Recognition of a Carboxymuconolactone Decarboxylase-Like Protein by a Helical Minibinder

The starting design is a 78-residue minibinder that lies against the helices of its target, a carboxymuconolactone decarboxylase-like domain-containing protein from Lentisphaerota. Every structure and binding outcome described here comes from computation rather than experiment.

Target sequence: MKNKTAKSCVATSDVIELVAIGASIASNCEPCFKYHFTQARKLGVSNEDIAKAVATAEMVKNAPDREIKKLARKYLGDVKVEKIVMTPCCFSSKSSGCCK

Starting design: MEEIIIEFGKEMGNPQAEKLAKEVAKAVKGENNPYVVLAAVGALAVVLIRRGLPKEQQKKAQKAAEKAIKKAAKKMES

Structure prediction before any mutation:
């Protein structure tokens, strides 16, 4: 039997765990995420709901990154970087199979 | 549900925080999952605090996060 008050106080543990999951994603705290994910699962929060929460937290975390990228593009103009493929022959400068 | 995030940004009283909160609110527009809103609030609080807010504004962020959490929890229970 749960002895919690029905008032606006945040008494439900799933609320706390979902907030903490969002915070752990934004702070890159792996131990925090592992702990709060486990707690949310114990409380019956589905993997689907947690996945949606994580995706949202990642979007929020990346918002400052998006803003600075807009500034960089504004200052640099239409410089295209199609993709930076990190396939240097990182094992050796002459070795074949570039990371294959 | 997005109005909770917008109000969180307004509580900060910081124009950059309001702009960020509005962008997040627009991104989650139409989402009915309160867990998504809760995670967004938690992430927003961290992002704003990590920008090096003065101690006074860190307390504002904490209070604003508590209000947003209470509103989201109310929608989950009702």
């Amino acid at each position: 039997m749960k002895n919690k008050t029905a008032k606006s106080c945040v008494a439900t543990s799933d609320v706390i765990e979902l907030v903490a999951i969002g915070a752990s994603i934004a702070s890159n705290c792996e131990p925090c995420f592992k702990y709060h994910f486990t707690q949310a699962r114990k409380l019956g929060v589905s993997n689907e709901d947690i996945a949606k929460a994580v995706a949202t937290a990642e979007m929020v975390k990346n918002a400052p990154d998006r803003e600075i990228k807009k500034l960089a593009r504004k200052y640099l103009g239409d410089v295209k970087v199609e993709k930076i493929v990190m396939t240097p022959c990182c094992f050796s400068s002459k070795s074949s199979g570039c990371c294959k | 549900m997005e109005e909770i995030i917008i109000e969180f940004g307004k509580e900060m009283g910081n124009p950059q925080a309001e702009k960020l909160a509005k962008e997040v609110a627009k991104a989650v527009k139409g989402e009915n999952n309160p867990y998504v809103v809760l995670a967004a609030v938690g992430a927003l609080a961290v992002v704003l605090i990590r920008r090096g807010l003065p101690k006074e504004q860190q307390k504002k962020a904490q209070k604003a996060a508590e209000k947003a959490i209470k509103k989201a929890a109310k929608k989950m229970e009702s």

Binder helix 3 supplies most of the contacts. At one end, its Tyr35 hydrogen-bonds to target Asp14; midway, its Ala43 meets target Gly22, Ala57 and Val60; farther along, its Arg50 hydrogen-bonds to the target backbone. Helix 2 runs beside the target's Met59 to Glu67 stretch, and helix 4 rests on target Val15 and Val19. Each step mutates the baseline, meaning the best design so far.

Step 1. L20I changes a helix 2 leucine resting on target Ala63, and A72V changes an alanine with no stable target contact. The modelled interface improves, and both mutations enter the baseline. Binder Ile20 only grazes the target and Val72 makes no lasting contact, but binder Lys19 now packs against target Glu67. A subtle repacking may be responsible, though neither mutation can be credited alone.

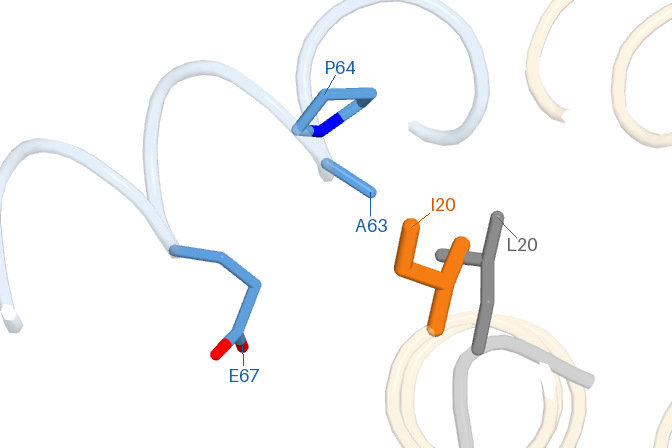
L20I, with the old side chain gray, the new one orange, and target Ala63, Pro64 and Glu67 blue. Only one of the repeated predictions is pictured each time, with dashes for its possible hydrogen bonds; the text counts only contacts that most of the models share.

Step 2. Y35V, A39H and E77D come together. The tyrosine bonds to target Asp14 and lies against Leu18, Val45 and Asp49; the alanine meets target Ala53; the glutamate brushes target Cys9. The variant underperforms severely in silico and cannot be placed reliably. Histidine probably crowds a close helix contact, while valine gives up the tyrosine's reach and hydroxyl.

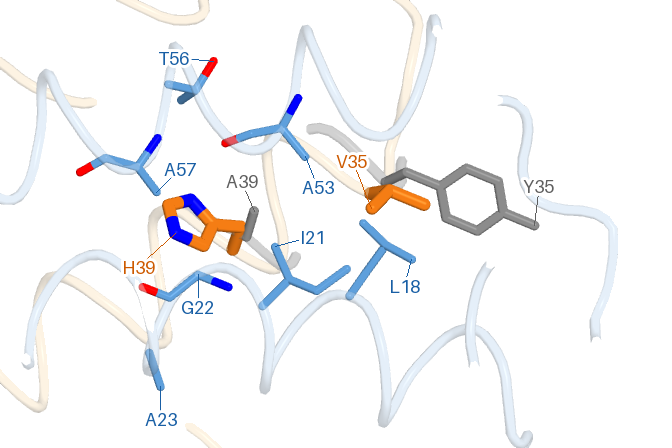
A39H and Y35V, overlaid on the baseline pose, with target Leu18, Gly22, Ala53 and Thr56.

Step 3. Y35V replaces the same tyrosine, now alongside L38E and A73R. The leucine covers target Val15, Leu18 and Val19, and the alanine skims target Val10 and Val15. The combination is predicted to be strongly deleterious. No dependable binding mode emerges, plausibly in part because two charged groups now face a nonpolar patch.

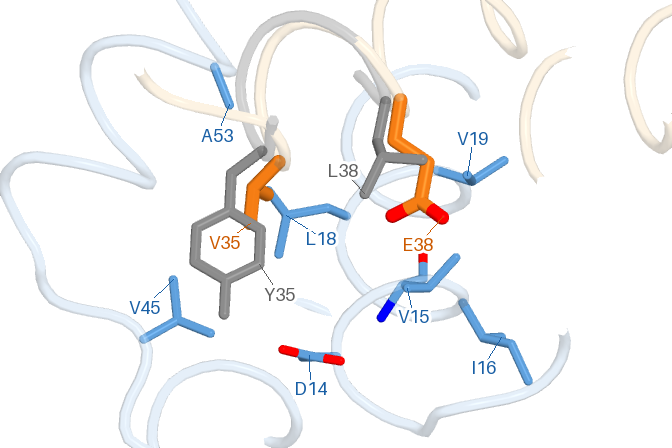
Y35V and L38E, overlaid on the baseline pose, with target Asp14, Val15, Leu18 and Val19.

Step 4. V28T alters a valine in light contact with target Thr56, and A43P replaces the alanine facing target Gly22, Ala57 and Val60. The modelled interface deteriorates sharply, leaving the binder's placement uncertain. Proline lacks the amide hydrogen needed in mid-helix, so distortion of helix 3 is a likely cause.

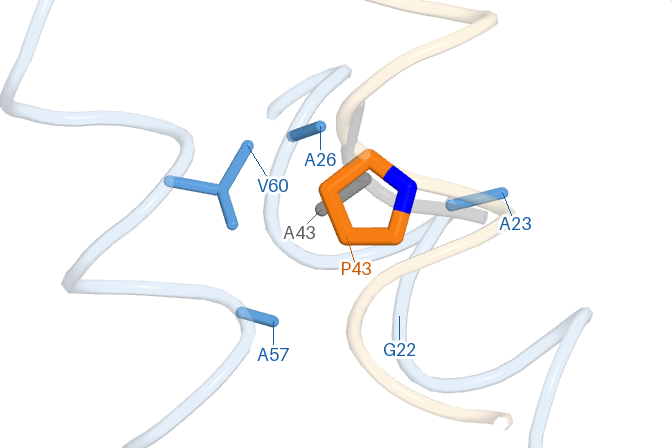
A43P beside target Gly22, Ala57 and Val60.

Step 5. Y35W exchanges the ring bonded to target Asp14, while R50N shortens the arginine bonded to the backbone of target Ala26 and Ser27. The result is inferior by the score. Binder Trp35 keeps the tyrosine's packing partners but not its hydrogen bond, and Asn50 loses steady contact. Either polar loss could account for the decline.

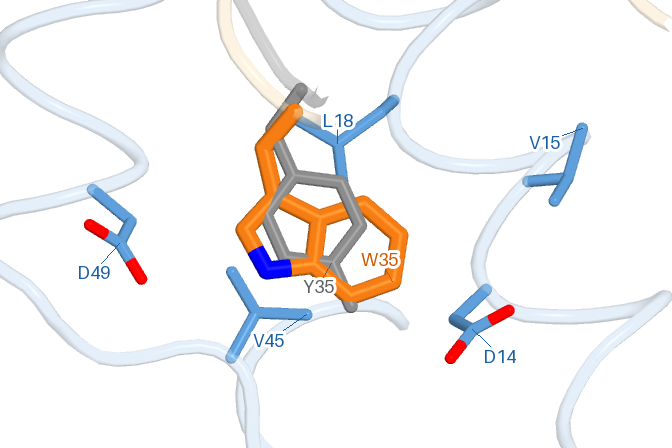
Y35W among target Asp14, Leu18, Val45 and Asp49.

Step 6. Y35I, V36Y and K70M replace the tyrosine at target Asp14, a valine on target Lys52 and Thr56, and a lysine on target Val10. This design underperforms in silico. Binder Ile35 misses target Asp14, the new tyrosine keeps only target Lys52, and the methionine disengages. Although binder Ile20 gains packing, Ala43 and Val47 lose some, suggesting that helix 3 sits less snugly.

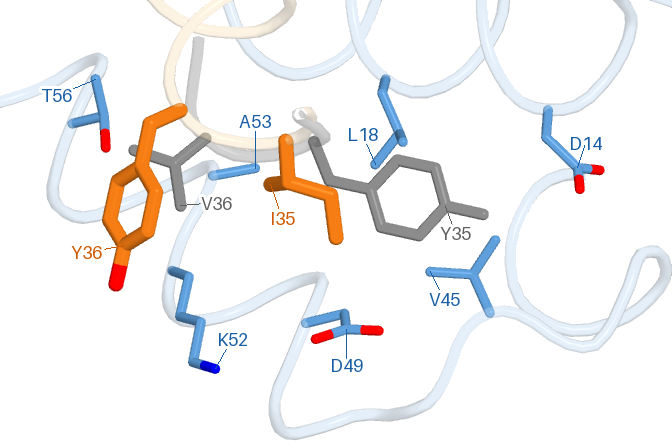
Y35I and V36Y with target Asp14, Leu18, Lys52 and Thr56.

Step 7. E23D shortens a glutamate that pairs with target Arg66 and Lys70 but lies near the like-charged Glu67; L44I reshapes a leucine on target Val60. The pair is predicted to be roughly neutral, and the baseline stands. Binder Asp23 loses contact, Ile44 keeps its partner, and binder Glu31 gains a salt bridge to target Lys52. Relieved repulsion and new contacts may offset the lost ion pairs.

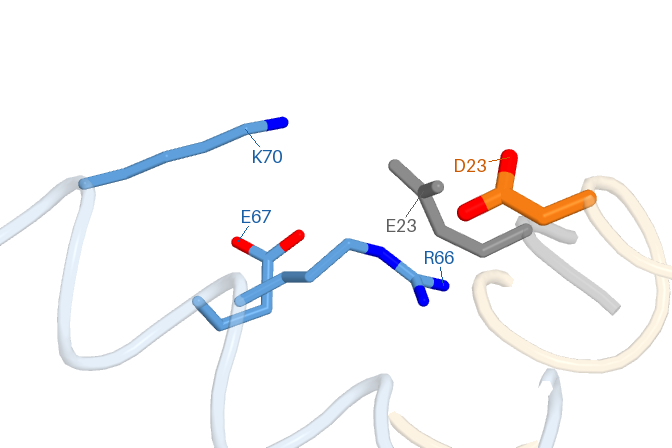
E23D near target Arg66, Glu67 and Lys70.

Step 8. Y35L replaces the partner of target Asp14, and V47Y replaces a valine seated on target Val60, Lys61 and Pro64. By the score, the variant is far inferior. With no trustworthy complex to inspect, the reasonable suspects are the missing hydroxyl at one site and excess bulk at the other.

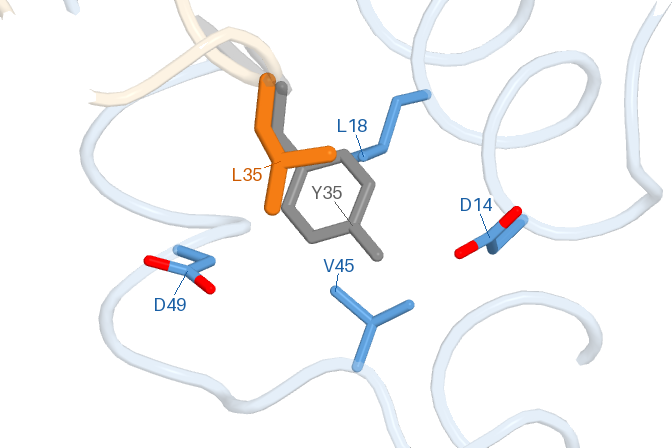
Y35L with target Asp14, Leu18, Val45 and Asp49.

Step 9. L38Y, G42Y and A73F introduce aromatic rings. The leucine covers target Val15, Leu18 and Val19; the glycine just reaches target Val19, Gly22 and Ala23; the alanine skims target Val10 and Val15. The modelled interface deteriorates drastically, and no convincing arrangement remains. The helices probably approach too closely at binder position 42 to admit a ring.

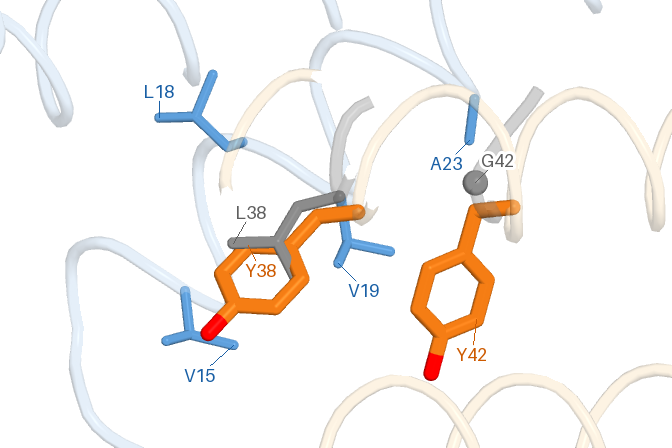
L38Y and G42Y, overlaid on the baseline pose, with target Val15, Leu18, Val19 and Ala23.

Step 10. R51Q replaces an arginine with no lasting target contact, and E77M replaces the glutamate brushing target Cys9. The variant outperforms the baseline in silico, so both mutations carry forward. Binder Gln51 merely grazes target Pro64, and the methionine has no steady partner. These contacts do not explain the gain.

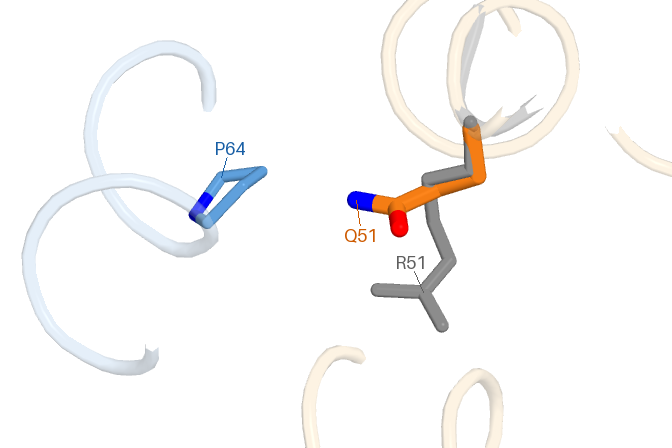
R51Q beside target Pro64.

Step 11. A43I enlarges the alanine against target Gly22, Ala57 and Val60, and L44W enlarges a leucine lightly touching that valine. Together they are predicted to be highly deleterious. The binder finds no reliable seat, presumably because the added volume holds the helices apart.

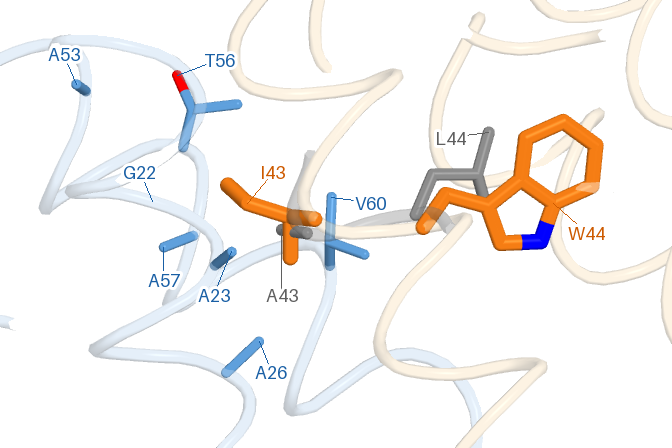
A43I and L44W opposite target Gly22, Ala57 and Val60.

Step 12. N33Q lengthens a loop asparagine hydrogen-bonded to target Asp49, Y35W replaces the partner of target Asp14, and A39I enlarges the alanine on target Ala53. The modelled interface deteriorates. Binder Ile39 reaches more of the target, but both hydrogen bonds vanish, binder Lys19 loses its salt bridge, and binder Leu38 leaves target Val15 and Leu18. The isoleucine may gain contact at its neighbors' expense.

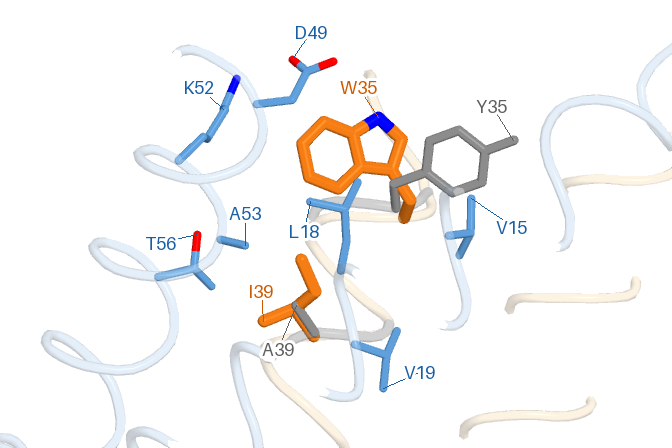
Y35W and A39I, with the old binder overlaid on the new pose, near target Leu18, Val19, Asp49 and Ala53.

Step 13. A43N alters the alanine facing target Gly22, Ala57 and Val60, and R50T removes the arginine bonded to the backbone of target Ser27. In silico, the design underperforms by a wide margin and has no well-defined placement. Asparagine is probably too large and polar for this niche, and threonine too short to replace the arginine.

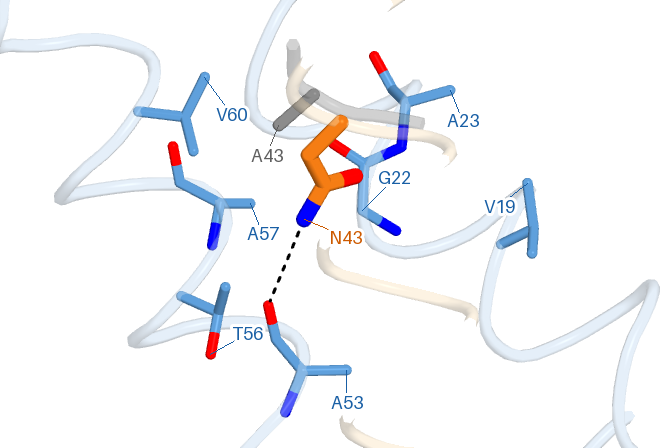
A43N facing target Gly22, Ala57 and Val60.

Step 14. Y35W again exchanges the ring at target Asp14, joined by V36L at the valine on target Lys52 and Thr56. The pair is predicted to be deleterious. Binder Trp35 hydrogen-bonds to target Asp49 instead, and binder Leu36 and Ile20 gain packing, while binder Val47 loses target Lys61. The additions apparently fail to replace the original interactions.

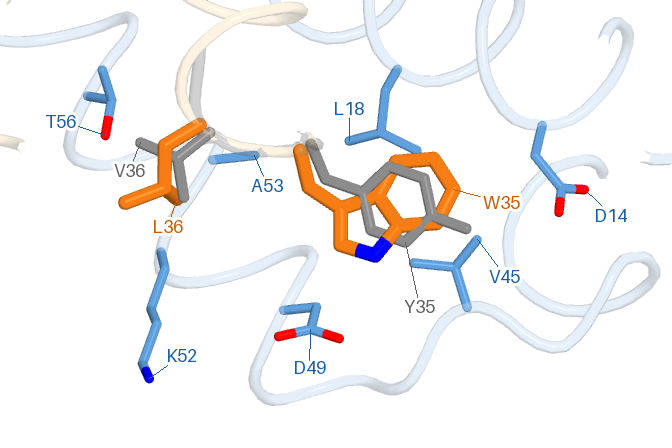
Y35W and V36L with target Asp14, Asp49, Lys52 and Thr56.

Step 15. I20F replaces an isoleucine grazing target Ala63 and Pro64, V28I a valine brushing target Thr56, and V41I a valine without stable target contact. The variant is superior by the score and becomes the baseline. Binder Phe20 lies across target Ala63, Pro64 and Glu67, while the new isoleucines add no contacts. The ring's broader coverage is a plausible explanation, although changes within the binder may also contribute.

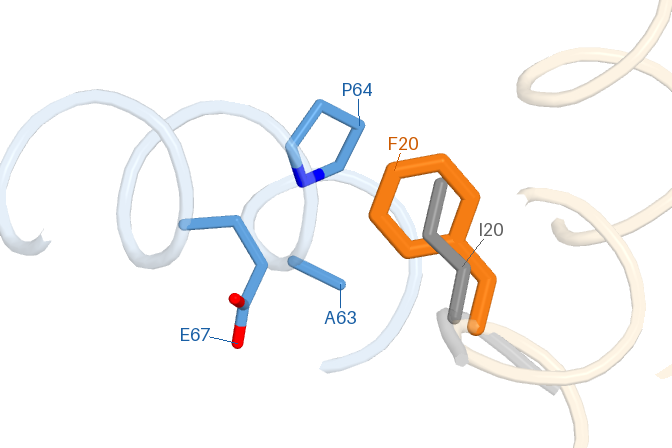
I20F against target Ala63, Pro64 and Glu67.

Step 16. L38M changes the leucine on target Val15, Leu18 and Val19, and V46L changes a valine on target Ala23, Ala26 and Ser27. This pair underperforms in silico. The methionine loses target Leu18 and the new leucine loses target Ala26, suggesting that shape matters here as well as hydrophobicity.

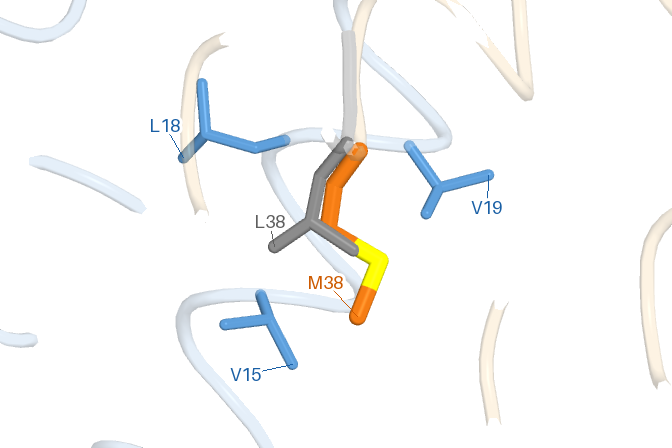
L38M over target Val15, Leu18 and Val19.

Step 17. A27F replaces an alanine on target Met59, and G42F replaces the glycine skimming target Val19, Gly22 and Ala23. The modelled interface deteriorates severely, with no credible docking geometry. As in step 9, a ring at binder position 42 may block close approach, though neither step isolates it.

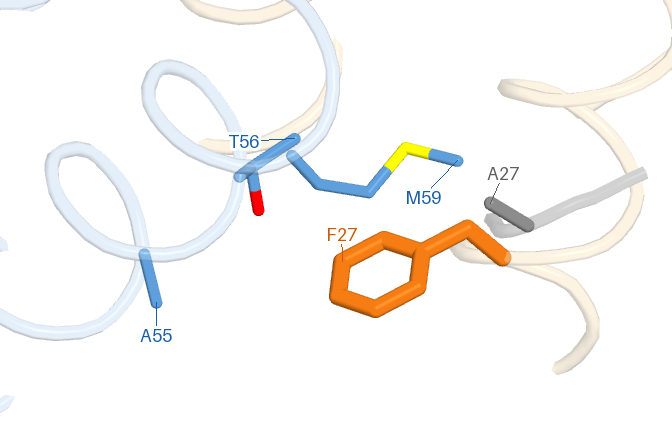
A27F near target Ala55, Thr56 and Met59.

The best design comes from step 15 and is far superior to the start by the score. Its net mutations are L20F, V28I, V41I, R51Q, A72V and E77M.

Final design: MEEIIIEFGKEMGNPQAEKFAKEVAKAIKGENNPYVVLAAIGALAVVLIRQGLPKEQQKKAQKAAEKAIKKVAKKMMS

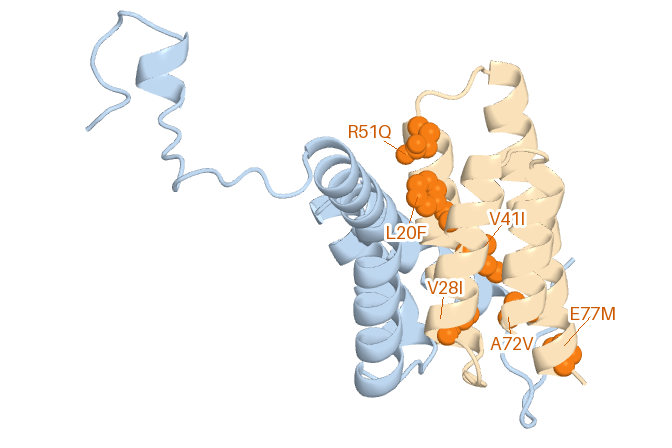
The final complex, with the target pale blue, the binder pale orange, and side chains that differ from the start as orange spheres.

The predictions favor a binder whose helix 3 keeps a low profile at Ala39, Gly42 and Ala43, flanked by the fitted aliphatic side chains of Val36, Leu38, Val46 and Val47. They also favor polar anchors at either end: binder Tyr35 for target Asp14, loop Asn33 for target Asp49, and binder Arg50 for the target backbone around Ala26. On helix 2, the preferred design pairs Lys19 with target Glu67 and lays an aromatic Phe20 over target Ala63 and Pro64.

Because the mutations come in groups, these assignments remain inferences. The predictions disfavor bulk or proline at the center of helix 3, charge against the target's Val15, Leu18 and Val19 patch, and every tested variant that replaces binder Tyr35 or Arg50. The computed gains come from changes around the main contact face of helix 3, with that face left intact.